# Nanobody mutants against an Acinetobacter diphosphokinase

The target is 2-amino-4-hydroxy-6-hydroxymethyldihydropteridine diphosphokinase from Acinetobacter.

Target sequence: MNATVTCYLLALASNQQPHQYFQFARSALAQLGRVHWSKVYLIPCRDSIGADYWNAACLLESQLSAKQMQQWSKELEQQAGRIRPSHCITLDVDVIAWGNNLQQLNFNSRKMPLPLDVRIPLQDVGVKLQPQKIQHPYPCWNIDMLD

Starting nanobody (numbered sequentially, like the target): EVQLVESGGGLVQAGDSLRLSCTASGRLSSLSIMAWFRQAPGKEREFVSVIRWINGRTDYADSVRGRFSISADSAKNTVYLQMNSLKPEDTAVYYCAVRVRIRLDSPRGEEAYDHWGQGTQVTVSS

Structure prediction before any mutation:
Amino acid sequence: MNATVTCYLLALASNQQPHQYFQFARSALAQLGRVHWSKVYLIPCRDSIGADYWNAACLLESQLSAKQMQQWSKELEQQAGRIRPSHCITLDVDVIAWGNNLQQLNFNSRKMPLPLDVRIPLQDVGVKLQPQKIQHPYPCWNIDMLD
Amino acid sequence: EVQLVESGGGLVQAGDSLRLSCTASGRLSSLSIMAWFRQAPGKEREFVSVIRWINGRTDYADSVRGRFSISADSAKNTVYLQMNSLKPEDTAVYYCAVRVRIRLDSPRGEEAYDHWGQGTQVTVSS
């Protein structure tokens, strides 16, 4: 019997009480495995209708299978009380890739191509984006400042 | 480590109201949910109501929806079950339960909960 550890790449977003819901997500994901976080970025809503988003990404090393990780991401969103349709998003948690290590990630084709608000925080967690460092004006801070 | 103490049970007449409370002695967090279950004599313990600590969202068993209301006072680490329009079939031992970890188990199932109180008796006479 082997306990297999998989590296998961998750993208998180919130524009409703994001301090509270990012604290929730950080605590919950830490229960699922070892987590390495990006910075948190404040990025305008893609369609310019809603409030600005907090966006982050993380690497999660976990013994959960990809199917279980998808189930957990939906459970986190449900516990955060995500309501649709709404321009107010308490918490989005997307499983965007997984694999044995950062060099062998399988990206979820349904999430491709990755939008800018995902690509920016991914740079912090060692994911090789095809071009050079993305230039942007967005404020950011370390997720540890949410304590 | 988390300990739960229920109170407020007693003997009442059909149609009366009663309020139960449950106080947690340990640390609760945004991950926590708290619930009430009940067990009538000779029956399995059944779900009554749940509240999520993070945002106060609630759920109820169909048999009590509209009559019972769950609420929380986070400053006192306490949840309440307001029971209105009580019926003889509401007679049971009522248990408080808490989940302190995130889990996939349904909050309506006993399996979802890490800690349980000792129970408080509610008796509704006709």

All structures and effects below are computed predictions, judged at the binding interface rather than measured.

## 1. L31->F

L31->F in the binder: likely a poorer binder than the reference, which is the starting design. In CDR1, L31 rests against F24, S27 and A28 on a target helix. The mutant cannot be placed on the target with confidence, so its contacts are unknown. Phenylalanine is also hydrophobic, but its broad, rigid ring may not fit where leucine does.

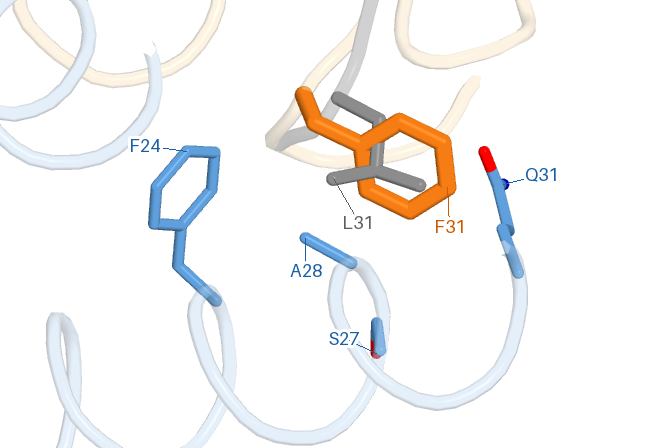
L31->F laid onto the earlier design's pose, with the old side chain in gray, the new one in orange and target F24, S27, A28 and Q31 in blue. Dashes in these pictures mark polar contacts in a single prediction; some don't hold up in repeat predictions, and the text doesn't count them.

## 2. R52->P + R99->Y

The grip of the R52->P + R99->Y mutant on the target is predicted to loosen. In the reference, R52 in CDR2 lies against target Q79, which R99 in CDR3 only grazes. No reliable pose emerges for the mutant. Proline could distort CDR2 and tyrosine removes a flexible positive charge, but the two effects cannot be separated.

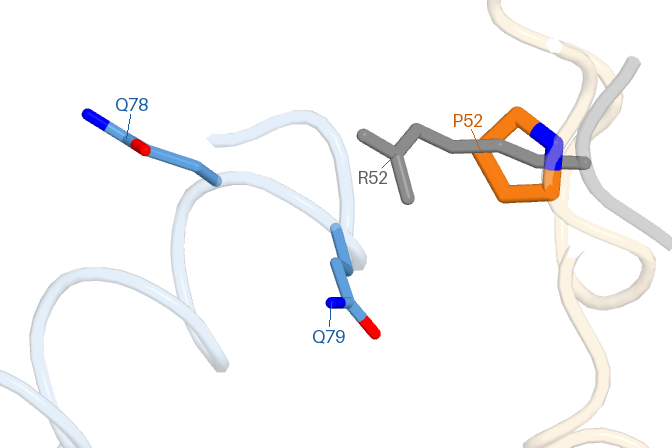
R52->P, shown with target Q78 and Q79.

## 3. N55->M

Under N55->M, the interface is predicted to become weaker. N55 in CDR2 makes only glancing contact with target Y21, Q79, A80 and G81, yet replacing it leaves the pose uncertain. A short polar amide may suit this spot better than a longer side chain with little capacity for hydrogen bonding.

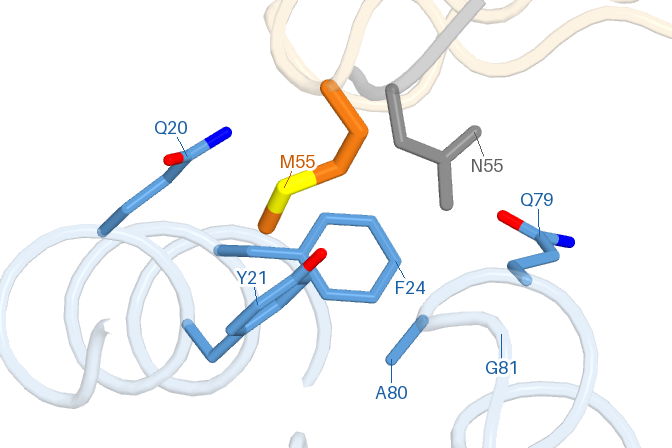
N55->M, shown with target Q20, Y21, F24, Q79, A80 and G81.

## 4. L31->F + I54->P

L31->F + I54->P in the binder: likely a poorer binder than the reference. Besides altering L31, this replaces a CDR2 isoleucine that sits against target Y21 and F24 and hydrogen-bonds through its backbone to target Q20. The mutant has no dependable pose. Since L31->F is already unfavorable alone, the proline's own effect is unknown.

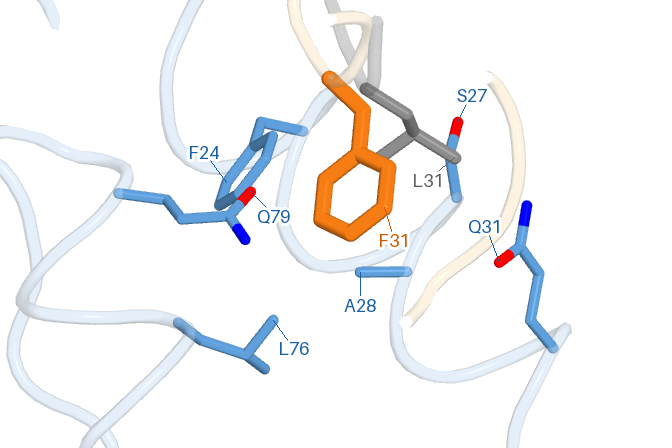
L31->F laid onto the earlier design's pose, with target F24, S27, A28, Q31, L76 and Q79.

## 5. L31->I

The grip of the L31->I mutant is expected to loosen. The leucine's contacts with target F24, S27 and A28 give way to an uncertain pose. Isoleucine has the same size as leucine but branches closer to the backbone, which suggests that this site reads shape as well as hydrophobicity.

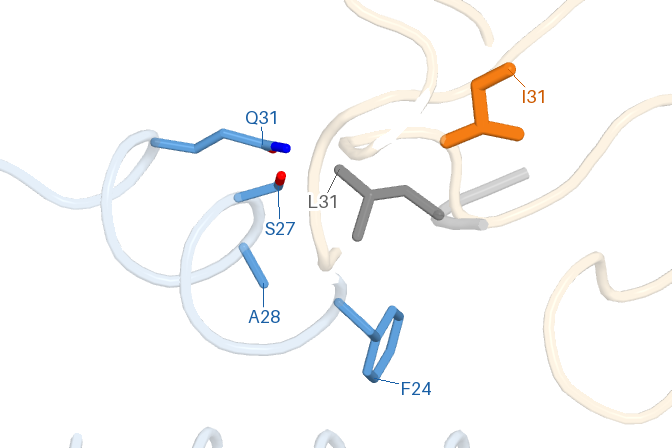
L31->I, shown with target F24, S27, A28 and Q31.

## 6. R101->E

Under R101->E, the modelled interface becomes neither stronger nor weaker. R101 in CDR3 leans on target Q31, whereas the glutamate leans on target Q79, with the nanobody in a different pose. Because the pose changes, this charge reversal says little about what the original site prefers. The starting design remains the reference.

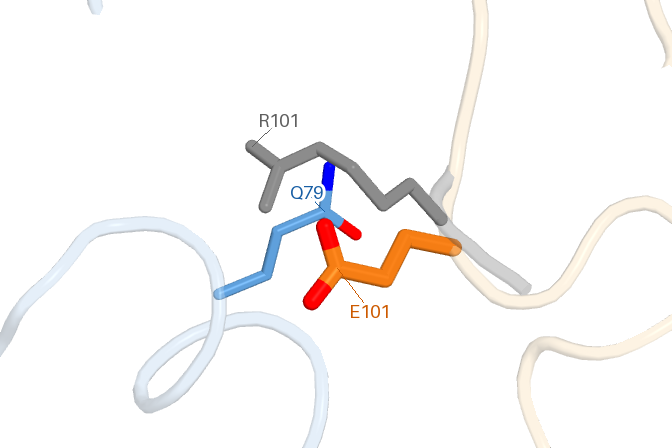
R101->E with target Q79, the old binder laid onto the new pose.

## 7. R52->Y

R52->Y in the binder: likely a better binder than the reference. Tyrosine keeps the arginine's contact with target Q79, and binder R57, also in CDR2, gains a hydrogen bond to the backbone of target Q78. A flat, fairly rigid ring may make a steadier surface for the glutamine and help position the rest of the loop. This mutant becomes the reference.

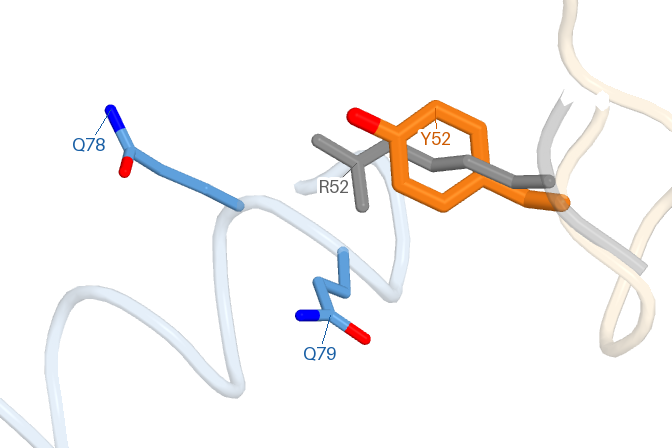
R52->Y, shown with target Q78 and Q79.

## 8. I33->V + I102->V

The grip of the I33->V + I102->V mutant is predicted to tighten. In CDR1, I33 has no consistent target contact, while V33 brushes target Q79. In CDR3, V102 keeps the isoleucine's contact with target W72 and its backbone hydrogen bond to target Q31, but no longer reaches target A28. Binder R99 gains a salt bridge with target E75.

The smaller side chains may let the loops settle differently, bringing those opposite charges together. Neither mutation can be credited alone, and both are carried into the new reference.

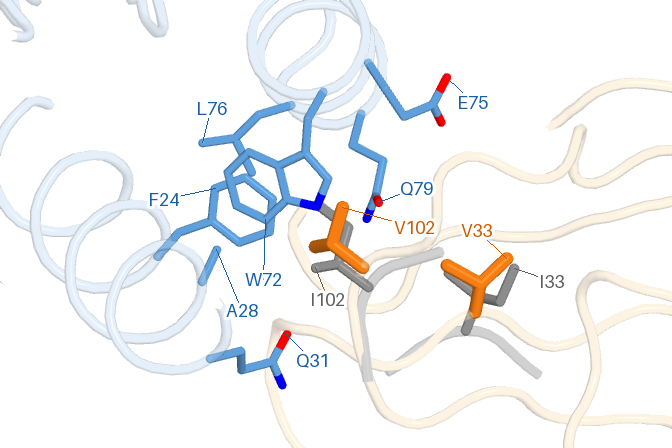
I102->V and I33->V, shown with target F24, A28, Q31, W72, E75, L76 and Q79.

## 9. L31->S + V102->L

Under L31->S + V102->L, the interface is predicted to become much weaker. Binder L31 covers target F24, S27, A28 and Q31, whereas serine retains the F24 contact and hydrogen-bonds to Q31. L102 keeps the valine's contacts and adds target L32 and L76, while binder L104 picks up target E75.

The new contacts evidently do not compensate. Losing leucine's coverage of the helix would agree with the other results at position 31, though the larger residue at 102 may also contribute.

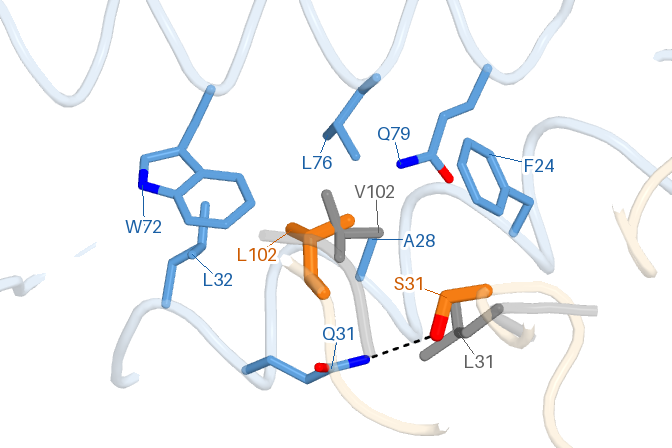
V102->L and L31->S, shown with target F24, A28, Q31, L32, W72, L76 and Q79.

## 10. R57->S + V102->I

R57->S + V102->I in the binder: likely a far poorer binder than the reference. R57 hydrogen-bonds to the backbone of target Q78 and touches target G81, where the helix gives way to a loop. Serine makes no lasting contact, probably because it is too short. I102 keeps the valine's contacts and adds target A28 and L76.

The lost arginine is a plausible cause, but this mutant also undoes part of the favorable pair in mutant 8, so either change could be responsible.

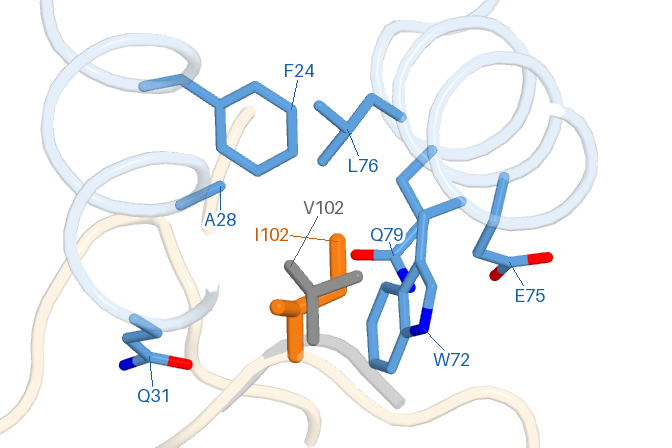
V102->I, shown with target F24, A28, Q31, W72, E75, L76 and Q79.

## 11. I54->F + R99->Y

The grip of the I54->F + R99->Y mutant is expected to loosen greatly. In the reference, I54 nestles against target Q20, Y21 and F24 and bonds to Q20 through its backbone. R99 forms the salt bridge with target E75 and a hydrogen bond to target Q79.

The mutant yields no trustworthy pose. Phenylalanine may crowd the target's aromatic rings, and neutral tyrosine cannot form a salt bridge, but their shares of the loss are unknown.

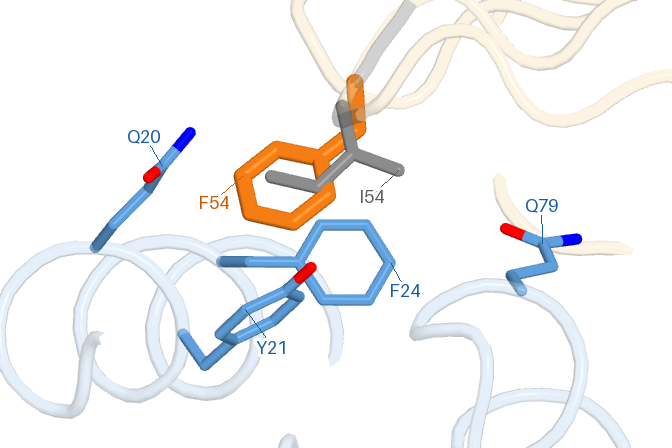
I54->F, shown with target Q20, Y21, F24 and Q79.

## 12. A112->G

Under A112->G, the computed interface is about as strong as before. Neither residue at this CDR3 position holds a contact with the target. Elsewhere, the backbones of binder V100 and V102 gain hydrogen bonds to target Q31 and W72, respectively, while the salt bridge from binder R99 to target E75 disappears. Glycine's flexibility may let the loop trade one interaction for others. The reference keeps A112.

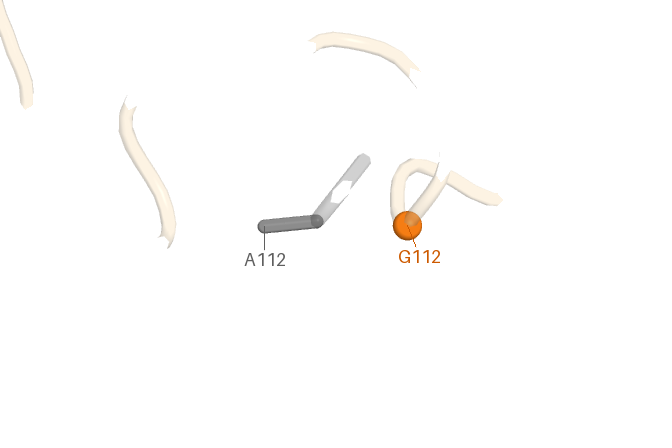
A112->G, with no target residue close enough to be drawn.

## 13. L31->I

L31->I in the binder, now alongside Y52, V33 and V102: likely a far poorer binder than the reference. The leucine lies across target F24, S27, A28 and Q31, and with isoleucine the pose is again unresolved. The same direction in two backgrounds strengthens the inference that leucine's shape matters here.

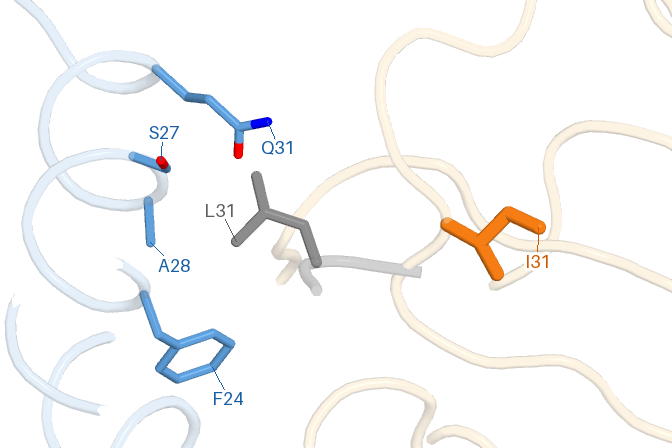
L31->I laid onto the earlier design's pose, with target F24, S27, A28 and Q31.

## 14. V100->L

The grip of the V100->L mutant is predicted to tighten. Both residues at this CDR3 position only skim target Q31, so direct contact does not explain the gain. Nearby, binder V102 acquires a backbone hydrogen bond to target W72 and a contact with target L76. Leucine may act indirectly, by adjusting how the loop sits. This mutant becomes the reference.

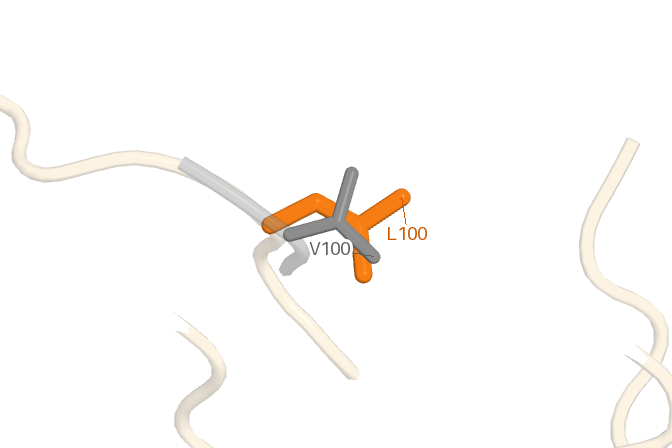
V100->L, with no target residue close enough to be drawn.

## 15. V102->P

Under V102->P, the interface is predicted to become much weaker. In the reference, V102 fits against target W72, E75 and L76 and bonds to W72 through its backbone. Proline instead touches target A28, Q31 and W72, without that hydrogen bond.

The losses spread to other loops. Binder L31 loses its contact with target Q31 and its backbone hydrogen bond to target Q79, and binder I54 also parts from Q79. Proline's ring restricts the backbone, which may reshape CDR3 and shift the whole nanobody. V102 is retained.

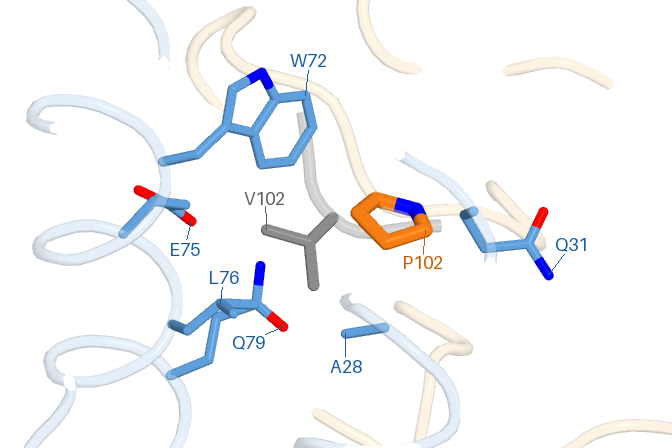
V102->P, shown with target A28, Q31, W72, E75, L76 and Q79.

## Final design

The best design is mutant 14, carrying I33->V + R52->Y + V100->L + I102->V. It is predicted to bind far better than the starting nanobody, and its interface is modelled with confidence.

Final sequence: EVQLVESGGGLVQAGDSLRLSCTASGRLSSLSVMAWFRQAPGKEREFVSVIYWINGRTDYADSVRGRFSISADSAKNTVYLQMNSLKPEDTAVYYCAVRLRVRLDSPRGEEAYDHWGQGTQVTVSS

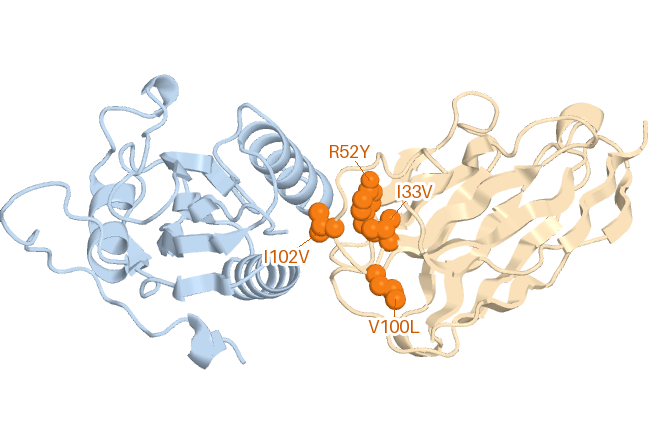
The whole final complex, with the target in pale blue, the binder in pale orange and the side chains that differ from the start as orange spheres.

## What the target favors

The predictions favor a binder that spans two helical stretches of the target, Q20 to Q31 and Q68 to A80. On the first, they favor aliphatic side chains of a particular shape: leucine at binder position 31 against target F24, S27, A28 and Q31, and isoleucine at 54 against target Y21 and F24.

On the second, target Q79 is a hub, contacted by binder L31, V33, Y52, I54, N55 and R99. Tyrosine is preferred to arginine at 52. A small polar residue appears to suit 55, where the final design's asparagine hydrogen-bonds to target Y21 and the backbone of Q79 and A80. Binder R57 reaches the backbone of target Q78, and binder R99 pairs with target E75. Both arginines look worth keeping, although neither is changed alone.

In CDR3, the favored arrangement is a compact valine at 102 against target W72, E75 and L76, with L104 against target Q68, Q71 and W72. Leucine at 100 appears to help indirectly.

The predictions argue against phenylalanine or isoleucine at binder position 31, methionine at 55 and proline at 102. Serine at 31 or 57, proline at 52 or 54, phenylalanine at 54, tyrosine at 99 and larger residues at 102 are suspect, but are introduced only in unfavorable pairs. Extra contacts at one position do not guarantee a predicted gain, and each favorable mutant here also adds a hydrogen bond or salt bridge at a residue that is not itself mutated.